Interviewer: How does a binder grip a mostly helical surface where greasy side chains lie among charged ones? The target is a bacterial gluconate 2-dehydrogenase subunit 3 family protein, and the design is a 63-residue, two-helix minibinder.

Target sequence: MLRPKFPEPSNPHPHERRPTTDTSSTLTGLLPVFRAVVCTVVPEADELNATEWGELMALVDESLRGRPSELRRQLRLFLRLVEWLPLFRYGRRFSSLESGRRARFLAGLQNHRLDRIRVGFWGLRTLALLGYYGRGAAAAAIGYHPDPAGWEAAGR

Starting binder: DLIKEFIEIAEKLLDKIFEYAEKKENDEGDSSELLEEAEKMFEKLQEKAQKLFKIYRSSSKKQ

Folding the sequences together gives this model.
Amino acid sequence: MLRPKFPEPSNPHPHERRPTTDTSSTLTGLLPVFRAVVCTVVPEADELNATEWGELMALVDESLRGRPSELRRQLRLFLRLVEWLPLFRYGRRFSSLESGRRARFLAGLQNHRLDRIRVGFWGLRTLALLGYYGRGAAAAAIGYHPDPAGWEAAGR
Amino acid sequence: DLIKEFIEIAEKLLDKIFEYAEKKENDEGDSSELLEEAEKMFEKLQEKAQKLFKIYRSSSKKQ
């Protein structure tokens, strides 16, 4: 019987480099700005309930835990930049901006002249999309309906 | 499956972004090639995301 010769991938065991002792997620203290980013990149994320947000954040945190701590540190710094930089342009933190200004601010990062800022935006958007679309394998068929026009508008 | 392709591209893009950031900090000199690759991967991710938008839009209209 034999189902599997290789069996259970189920036991991630010795040689796992999982950071198991981190009692805080990478985004601790940054959840408001990250949620604001997610809702701007994927407007339908605003409709997620607390359980769905928990699943989204768990996926994001799991993806980050599998990556070098330097990436996580740079992400945290970039999120703080996103949260506070709008203060100098709009007089308000990113998480306090209305959705239209959030979208314009992120579009500015996407088109920023500094390549490090554009790359940071690409990483941040990738994580947002991963968390939203990756919620359970079944979520692939349901639960998300972004407006395609919203993506074009974000490209301005 | 479209979702699996999307997730694979997203994870690879994150790897590429980190590779770029690491090379940039180390000043290794060919980070511009990594930047171009990351940008192309980001465009592919965007195309997959647009397809997902349409699928999810059809499904979620029931809710």
């Amino acid at each position: 019987m034999l189902r599997p010769k290789f069996p259970e991938p189920s036991n991630p065991h010795p040689h796992e480099r999982r950071p198991t002792t981190d009692t805080s997620s990478t985004l601790t203290g940054l959840l408001p700005v990250f949620r604001a980013v997610v809702c701007t990149v994927v407007p339908e994320a605003d409709e997620l309930n607390a359980t769905e947000w928990g699943e989204l954040m768990a996926l994001v945190d799991e993806s980050l835990r599998g990556r070098p701590s330097e990436l996580r540190r740079q992400l945290r710094l970039f999120l703080r930049l996103v949260e506070w930089l709008p203060l100098f342009r709009y007089g308000r933190r990113f998480s306090s901006l209305e959705s239209g200004r959030r979208a314009r601010f992120l579009a500015g990062l996407q088109n920023h002249r500094l390549d490090r800022i554009r790359v940071g935006f690409w990483g941040l958007r990738t994580l947002a999309l991963l968390g939203y679309y990756g919620r359970g394998a079944a979520a692939a068929a349901i639960g998300y309906h972004p407006d395609p026009a919203g993506w074009e508008a974000a490209g301005r | 499956d479209l979702i699996k392709e999307f997730i694979e591209i997203a994870e690879k893009l994150l790897d590429k972004i980190f590779e770029y950031a690491e090379k940039k900090e180390n000043d290794e000199g060919d980070s511009s090639e990594l930047l171009e690759e990351a940008e192309k991967m980001f465009e592919k991710l965007q195309e997959k995301a647009q397809k997902l938008f349409k699928i999810y839009r059809s499904s979620s209209k029931k809710q």

Designer: It has to cover the greasy parts while accommodating the charges. None of these binders has been made or tested; all structures and binding effects are predictions. Each mutant carries one binder edit and is compared with the parent, the best design so far.

Interviewer: Does L14E reduce binding?

Designer: Yes, predicted binding falls sharply. L14, in the first helix, rests against target R67, T126 and L127, whereas the mutant has no reliable pose. Burying a charge there probably costs more than nearby R67 can repay.

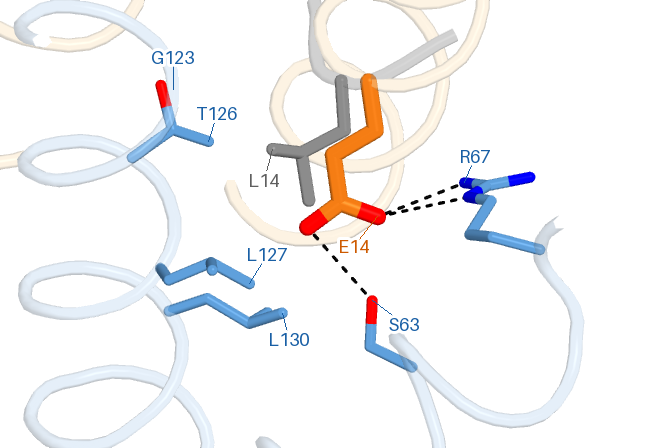
L14E near target R67, T126 and L127, with the old side chain gray, the new one orange and target residues blue. Each close-up shows one of several predicted models, with close polar atoms joined by dashes; the text follows the consensus of the predictions, so the two can differ.

Interviewer: Predict the effect of E25L on complex formation.

Designer: It is predicted to be disfavoured. E25 sits near the like charge of target E70 but hydrogen-bonds to target Q74. Leucine can't make that bond, which may outweigh relieving the repulsion, though the mutant's pose is uncertain.

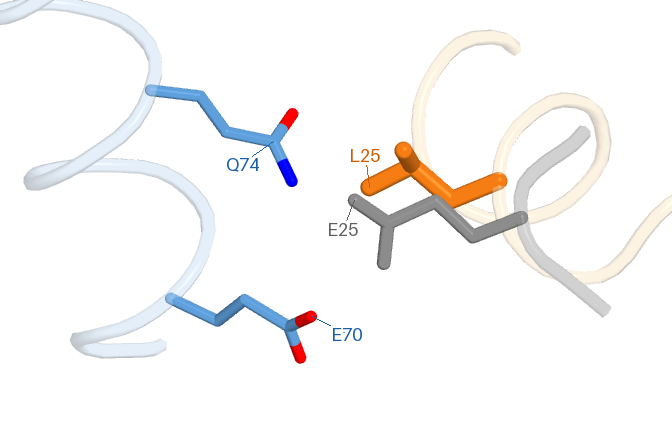
E25L beside target E70 and Q74.

Interviewer: Is F18M bad news for binding?

Designer: Neither good nor bad, as modelled. F18 covers target P68, E70 and L71. Methionine keeps the last two, and binder E11 gains packing against target R67. A flexible hydrophobe seems adequate, but the parent stays.

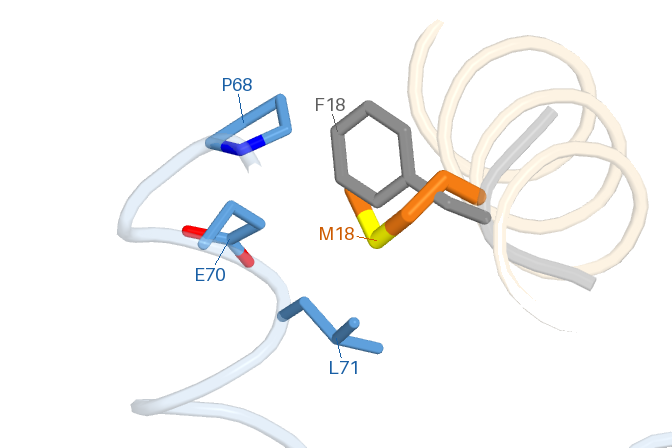
F18M with target P68, E70 and L71.

Interviewer: Does A21I weaken binding?

Designer: No, predicted binding rises greatly. Alanine only grazes target Q74, while isoleucine packs against it, probably filling space along the first helix. This mutant becomes the parent.

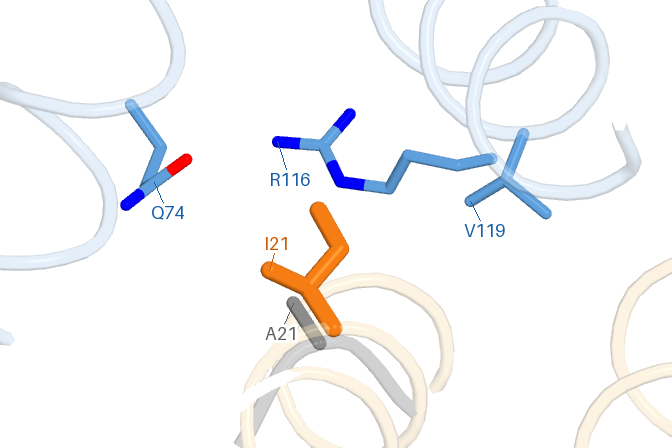
A21I near target Q74, R116 and V119.

Interviewer: What does L35I do to complex formation?

Designer: It is predicted to be strongly disfavoured. Both side chains touch target D115 and W122 from the second helix. Elsewhere, binder I21 and E25 gain packing, but F18 loses target E70 and L71, and E25 loses its bond to Q74. Branching near the backbone may shift how the binder sits.

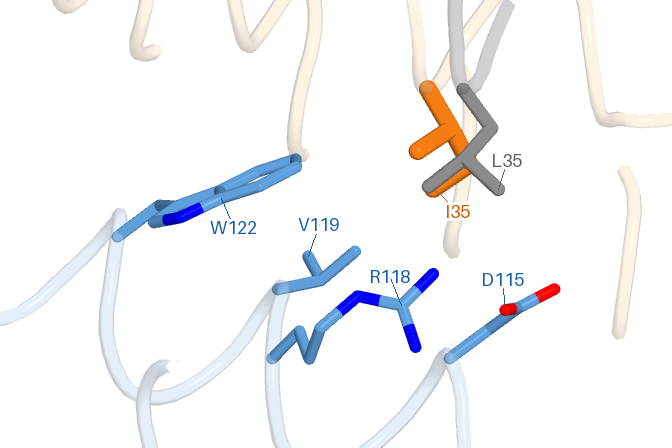
L35I beside target D115 and W122.

Interviewer: Is Y20F bad news?

Designer: Yes, very bad in the prediction. Phenylalanine keeps target V119 and adds D115, while binder K24 gains a salt bridge to D115 and F53 reaches target Y133. Those gains don't explain the drop. The missing hydroxyl may matter: it bonds to D115 in the starting design, though not in this parent.

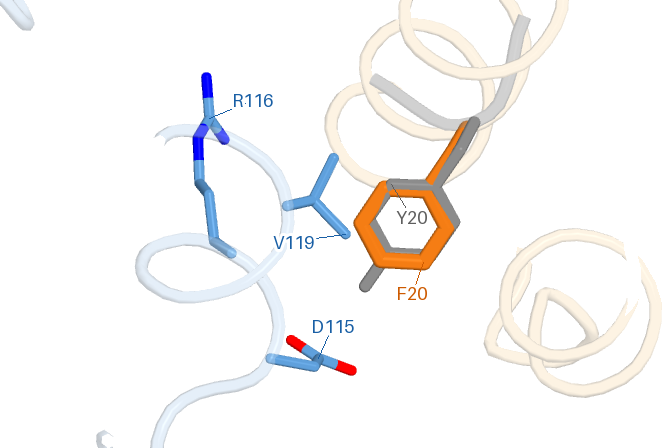
Y20F near target D115, R116 and V119.

Interviewer: Does A38W reduce binding?

Designer: Yes, the computed loss is large. A38 lies against target W122, and with tryptophan no convincing pose emerges. There is probably no room for a second bulky ring.

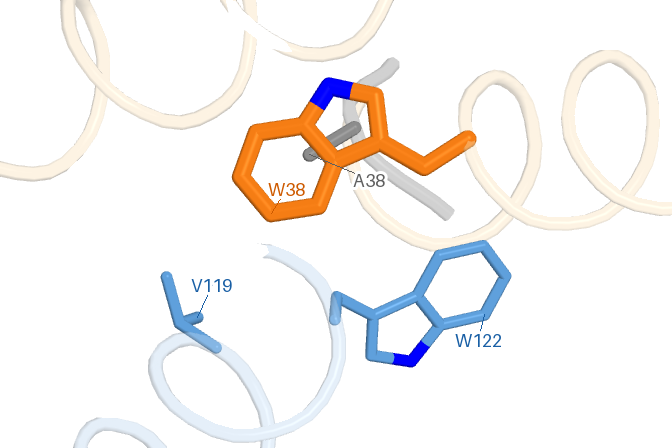
A38W with target V119 and W122.

Interviewer: Predict the outcome of Y56R.

Designer: Complex formation is predicted to be about unchanged. Late in the second helix, arginine touches target Y133 as tyrosine does, though it approaches the positive target R135. Its long stem may stand in for the ring. We keep tyrosine.

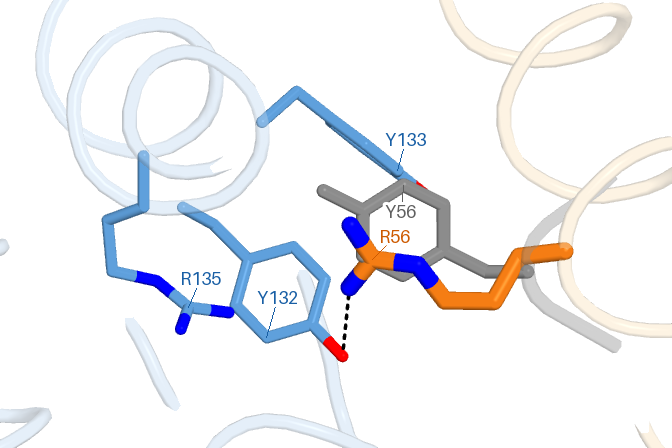
Y56R near target Y132, Y133 and R135.

Interviewer: Is E11L bad news for the binder?

Designer: No, it's predicted to be good news. E11 hydrogen-bonds to target S63 and forms a salt bridge with R67. Leucine gives up both, keeps the backbone hydrogen bond to R67 and packs against that residue. Binder K4 and I7 also reach target Y144, while I3 leaves A137. Covering the arginine's greasy stem may be worth more than pairing with its charge. This is the new parent.

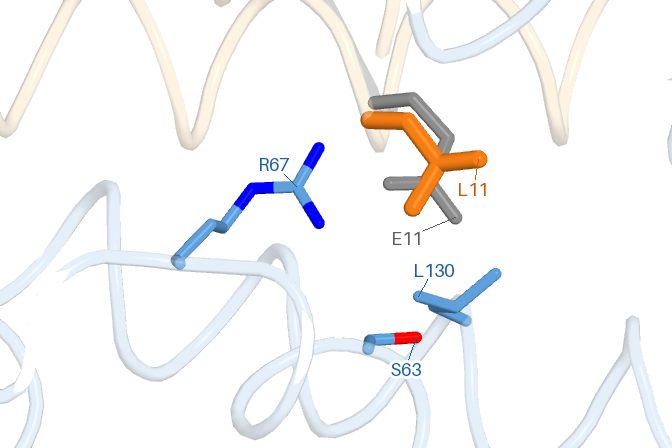
E11L with target S63, R67 and L130.

Interviewer: Does Q46N reduce binding?

Designer: No, it increases predicted binding. Glutamine hardly reaches target R125 from the second helix, yet the shorter asparagine hydrogen-bonds to it, presumably because its amide is better placed. The edit is carried forward, although binder K4 and I7 lose target Y144.

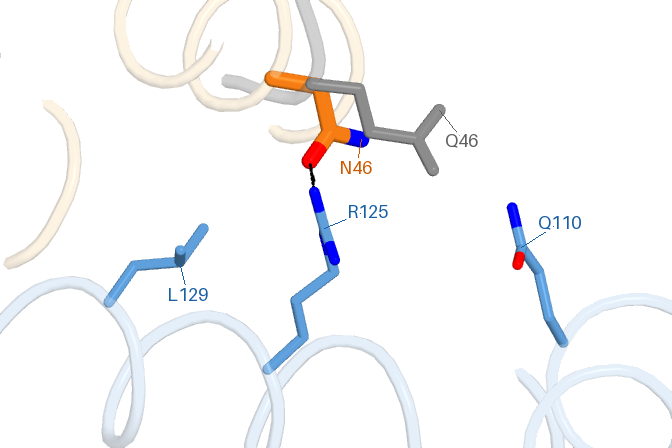
Q46N near target Q110, R125 and L129.

Interviewer: How does E39Q affect complex formation?

Designer: It is predicted to leave it much the same. Both residues lean on target W122, so the contact probably doesn't need the charge. The parent stands.

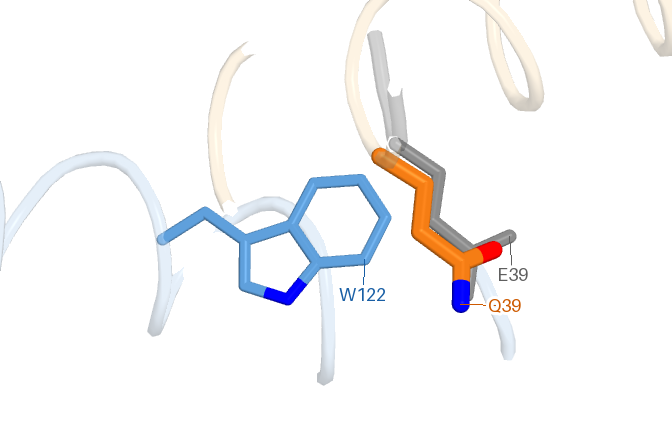
E39Q beside target W122.

Interviewer: Is I21N bad news?

Designer: Neither good nor bad, by prediction. Isoleucine in this parent touches target Q74 and R116. Asparagine loses R116 but both packs against and hydrogen-bonds to Q74, while binder L11 loses its backbone bond to R67. Reaching Q74 seems to matter more than being hydrophobic. Isoleucine stays.

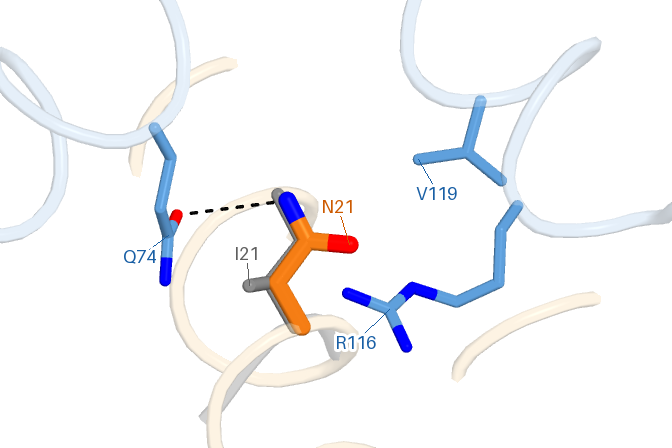
I21N near target Q74, R116 and V119.

Interviewer: Does L35A weaken binding?

Designer: Yes, predicted binding drops. Alanine keeps target D115 but loses W122. New contacts from binder Y20 to target D115 and the R116 backbone, and from Y56 to target Y132, don't compensate. Since isoleucine also does poorly, leucine's particular shape probably matters.

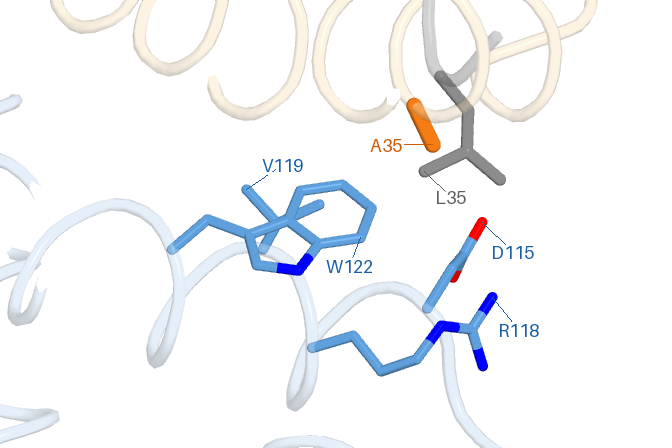
L35A with target D115 and W122.

Interviewer: Predict the outcome of F18W.

Designer: Complex formation is expected to be essentially unaffected. Tryptophan covers the same target P68, E70 and L71. Together with methionine, it suggests that this spot accepts varied large hydrophobes. F18 remains.

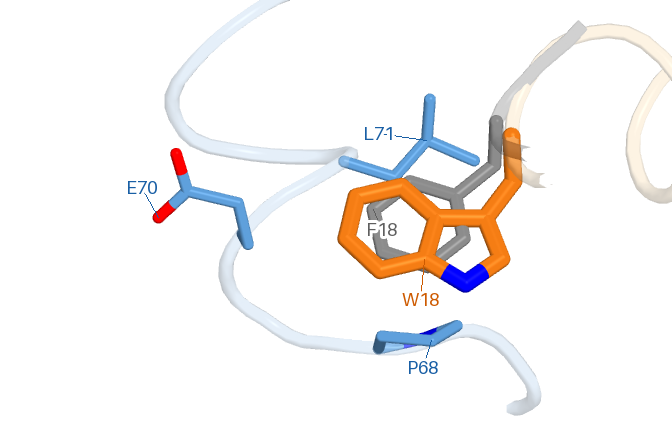
F18W beside target P68, E70 and L71.

Interviewer: Is I3Y bad news?

Designer: No, it's neutral in the model. At the start of the first helix, I3 touches target I142 and Y144. Tyrosine instead touches A139 and hydrogen-bonds to the G134 backbone, while binder Y56 gains target Y132. It looks like an even trade and isn't kept.

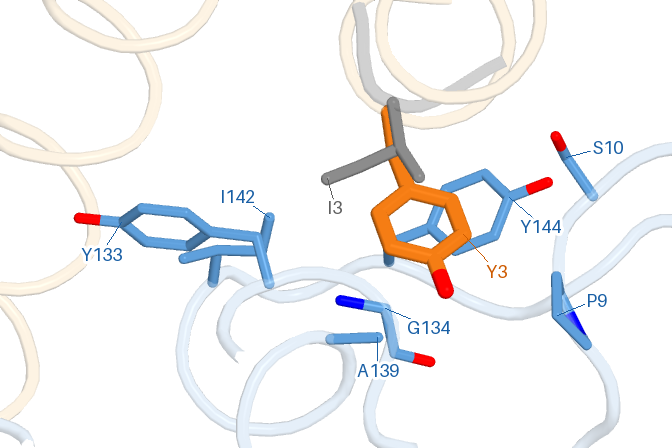
I3Y near target G134, A139, I142 and Y144.

Interviewer: Does D1G reduce binding?

Designer: No, predicted binding holds. D1 touches target Y144, whereas glycine makes no lasting contact, and binder Y56 again gains target Y132. The binder's tip probably contributes little. The parent is unchanged.

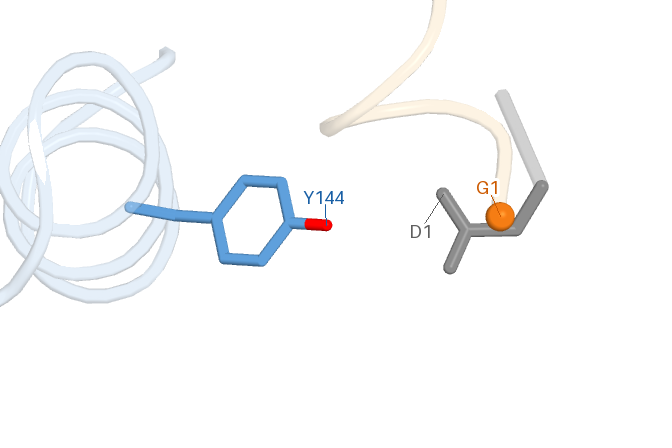
D1G beside target Y144.

Interviewer: What does L13A do to complex formation?

Designer: It is predicted to be heavily disfavoured. Leucine presses on target T126, which alanine scarcely reaches. Binder L11 loses target R67, F18 trades target P68 for L64 and R67, and I17 gains target G123. Removing that bulk may let the first helix settle differently.

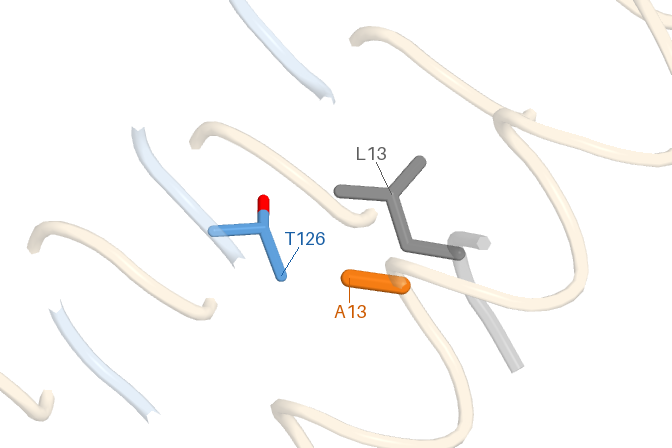
L13A with target T126.

Interviewer: Is F42L bad news?

Designer: Yes, the prediction is worse. From the second helix, F42 spans target W122 and R125, but leucine keeps only W122. A broad ring probably suits lying between a tryptophan and an arginine.

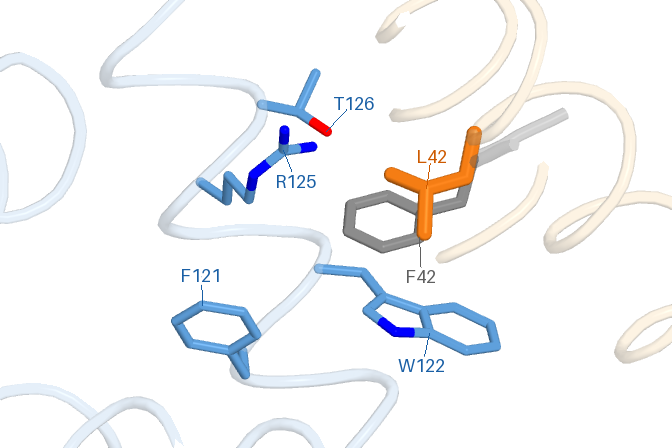
F42L near target W122 and R125.

Interviewer: Which design is best overall?

Designer: The one combining A21I, E11L and Q46N. Its predicted binding is far better than the starting design's, and its interface is modelled with confidence.

Final binder: DLIKEFIEIALKLLDKIFEYIEKKENDEGDSSELLEEAEKMFEKLNEKAQKLFKIYRSSSKKQ

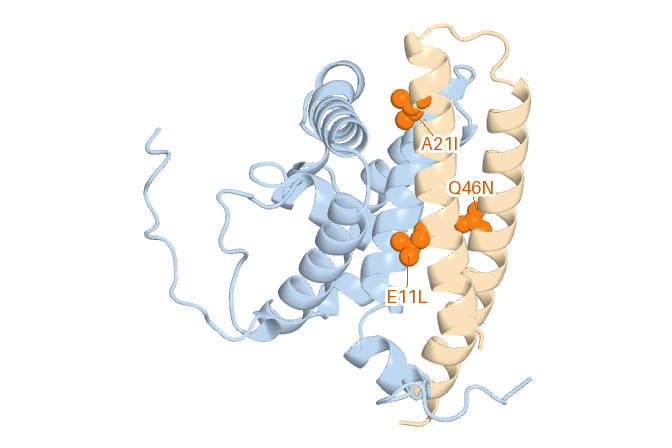
The final complex, with the target pale blue, the binder pale orange and the side chains changed from the start as orange spheres.

Interviewer: What does this target want from a binder?

Designer: The predictions favour a closely fitted hydrophobic centre. Binder L13 and L14 cover target T126 and L127, while L35, a small A38 and an aromatic F42 surround target W122. Nearby, they favour leucine at binder position 11 against target R67, tyrosine at 20 by V119, and isoleucine or asparagine at 21 to reach Q74. Binder E25 and N46 supply hydrogen bonds to target Q74 and R125.

Position 18 accepts several large hydrophobes, and 1, 3, 39 and 56 tolerate the edits tried. The predictions argue against a negative charge at 14, bulk at 38, smaller side chains at 13, 35 or 42, isoleucine at 35, and stripping the polar groups from 20 or 25.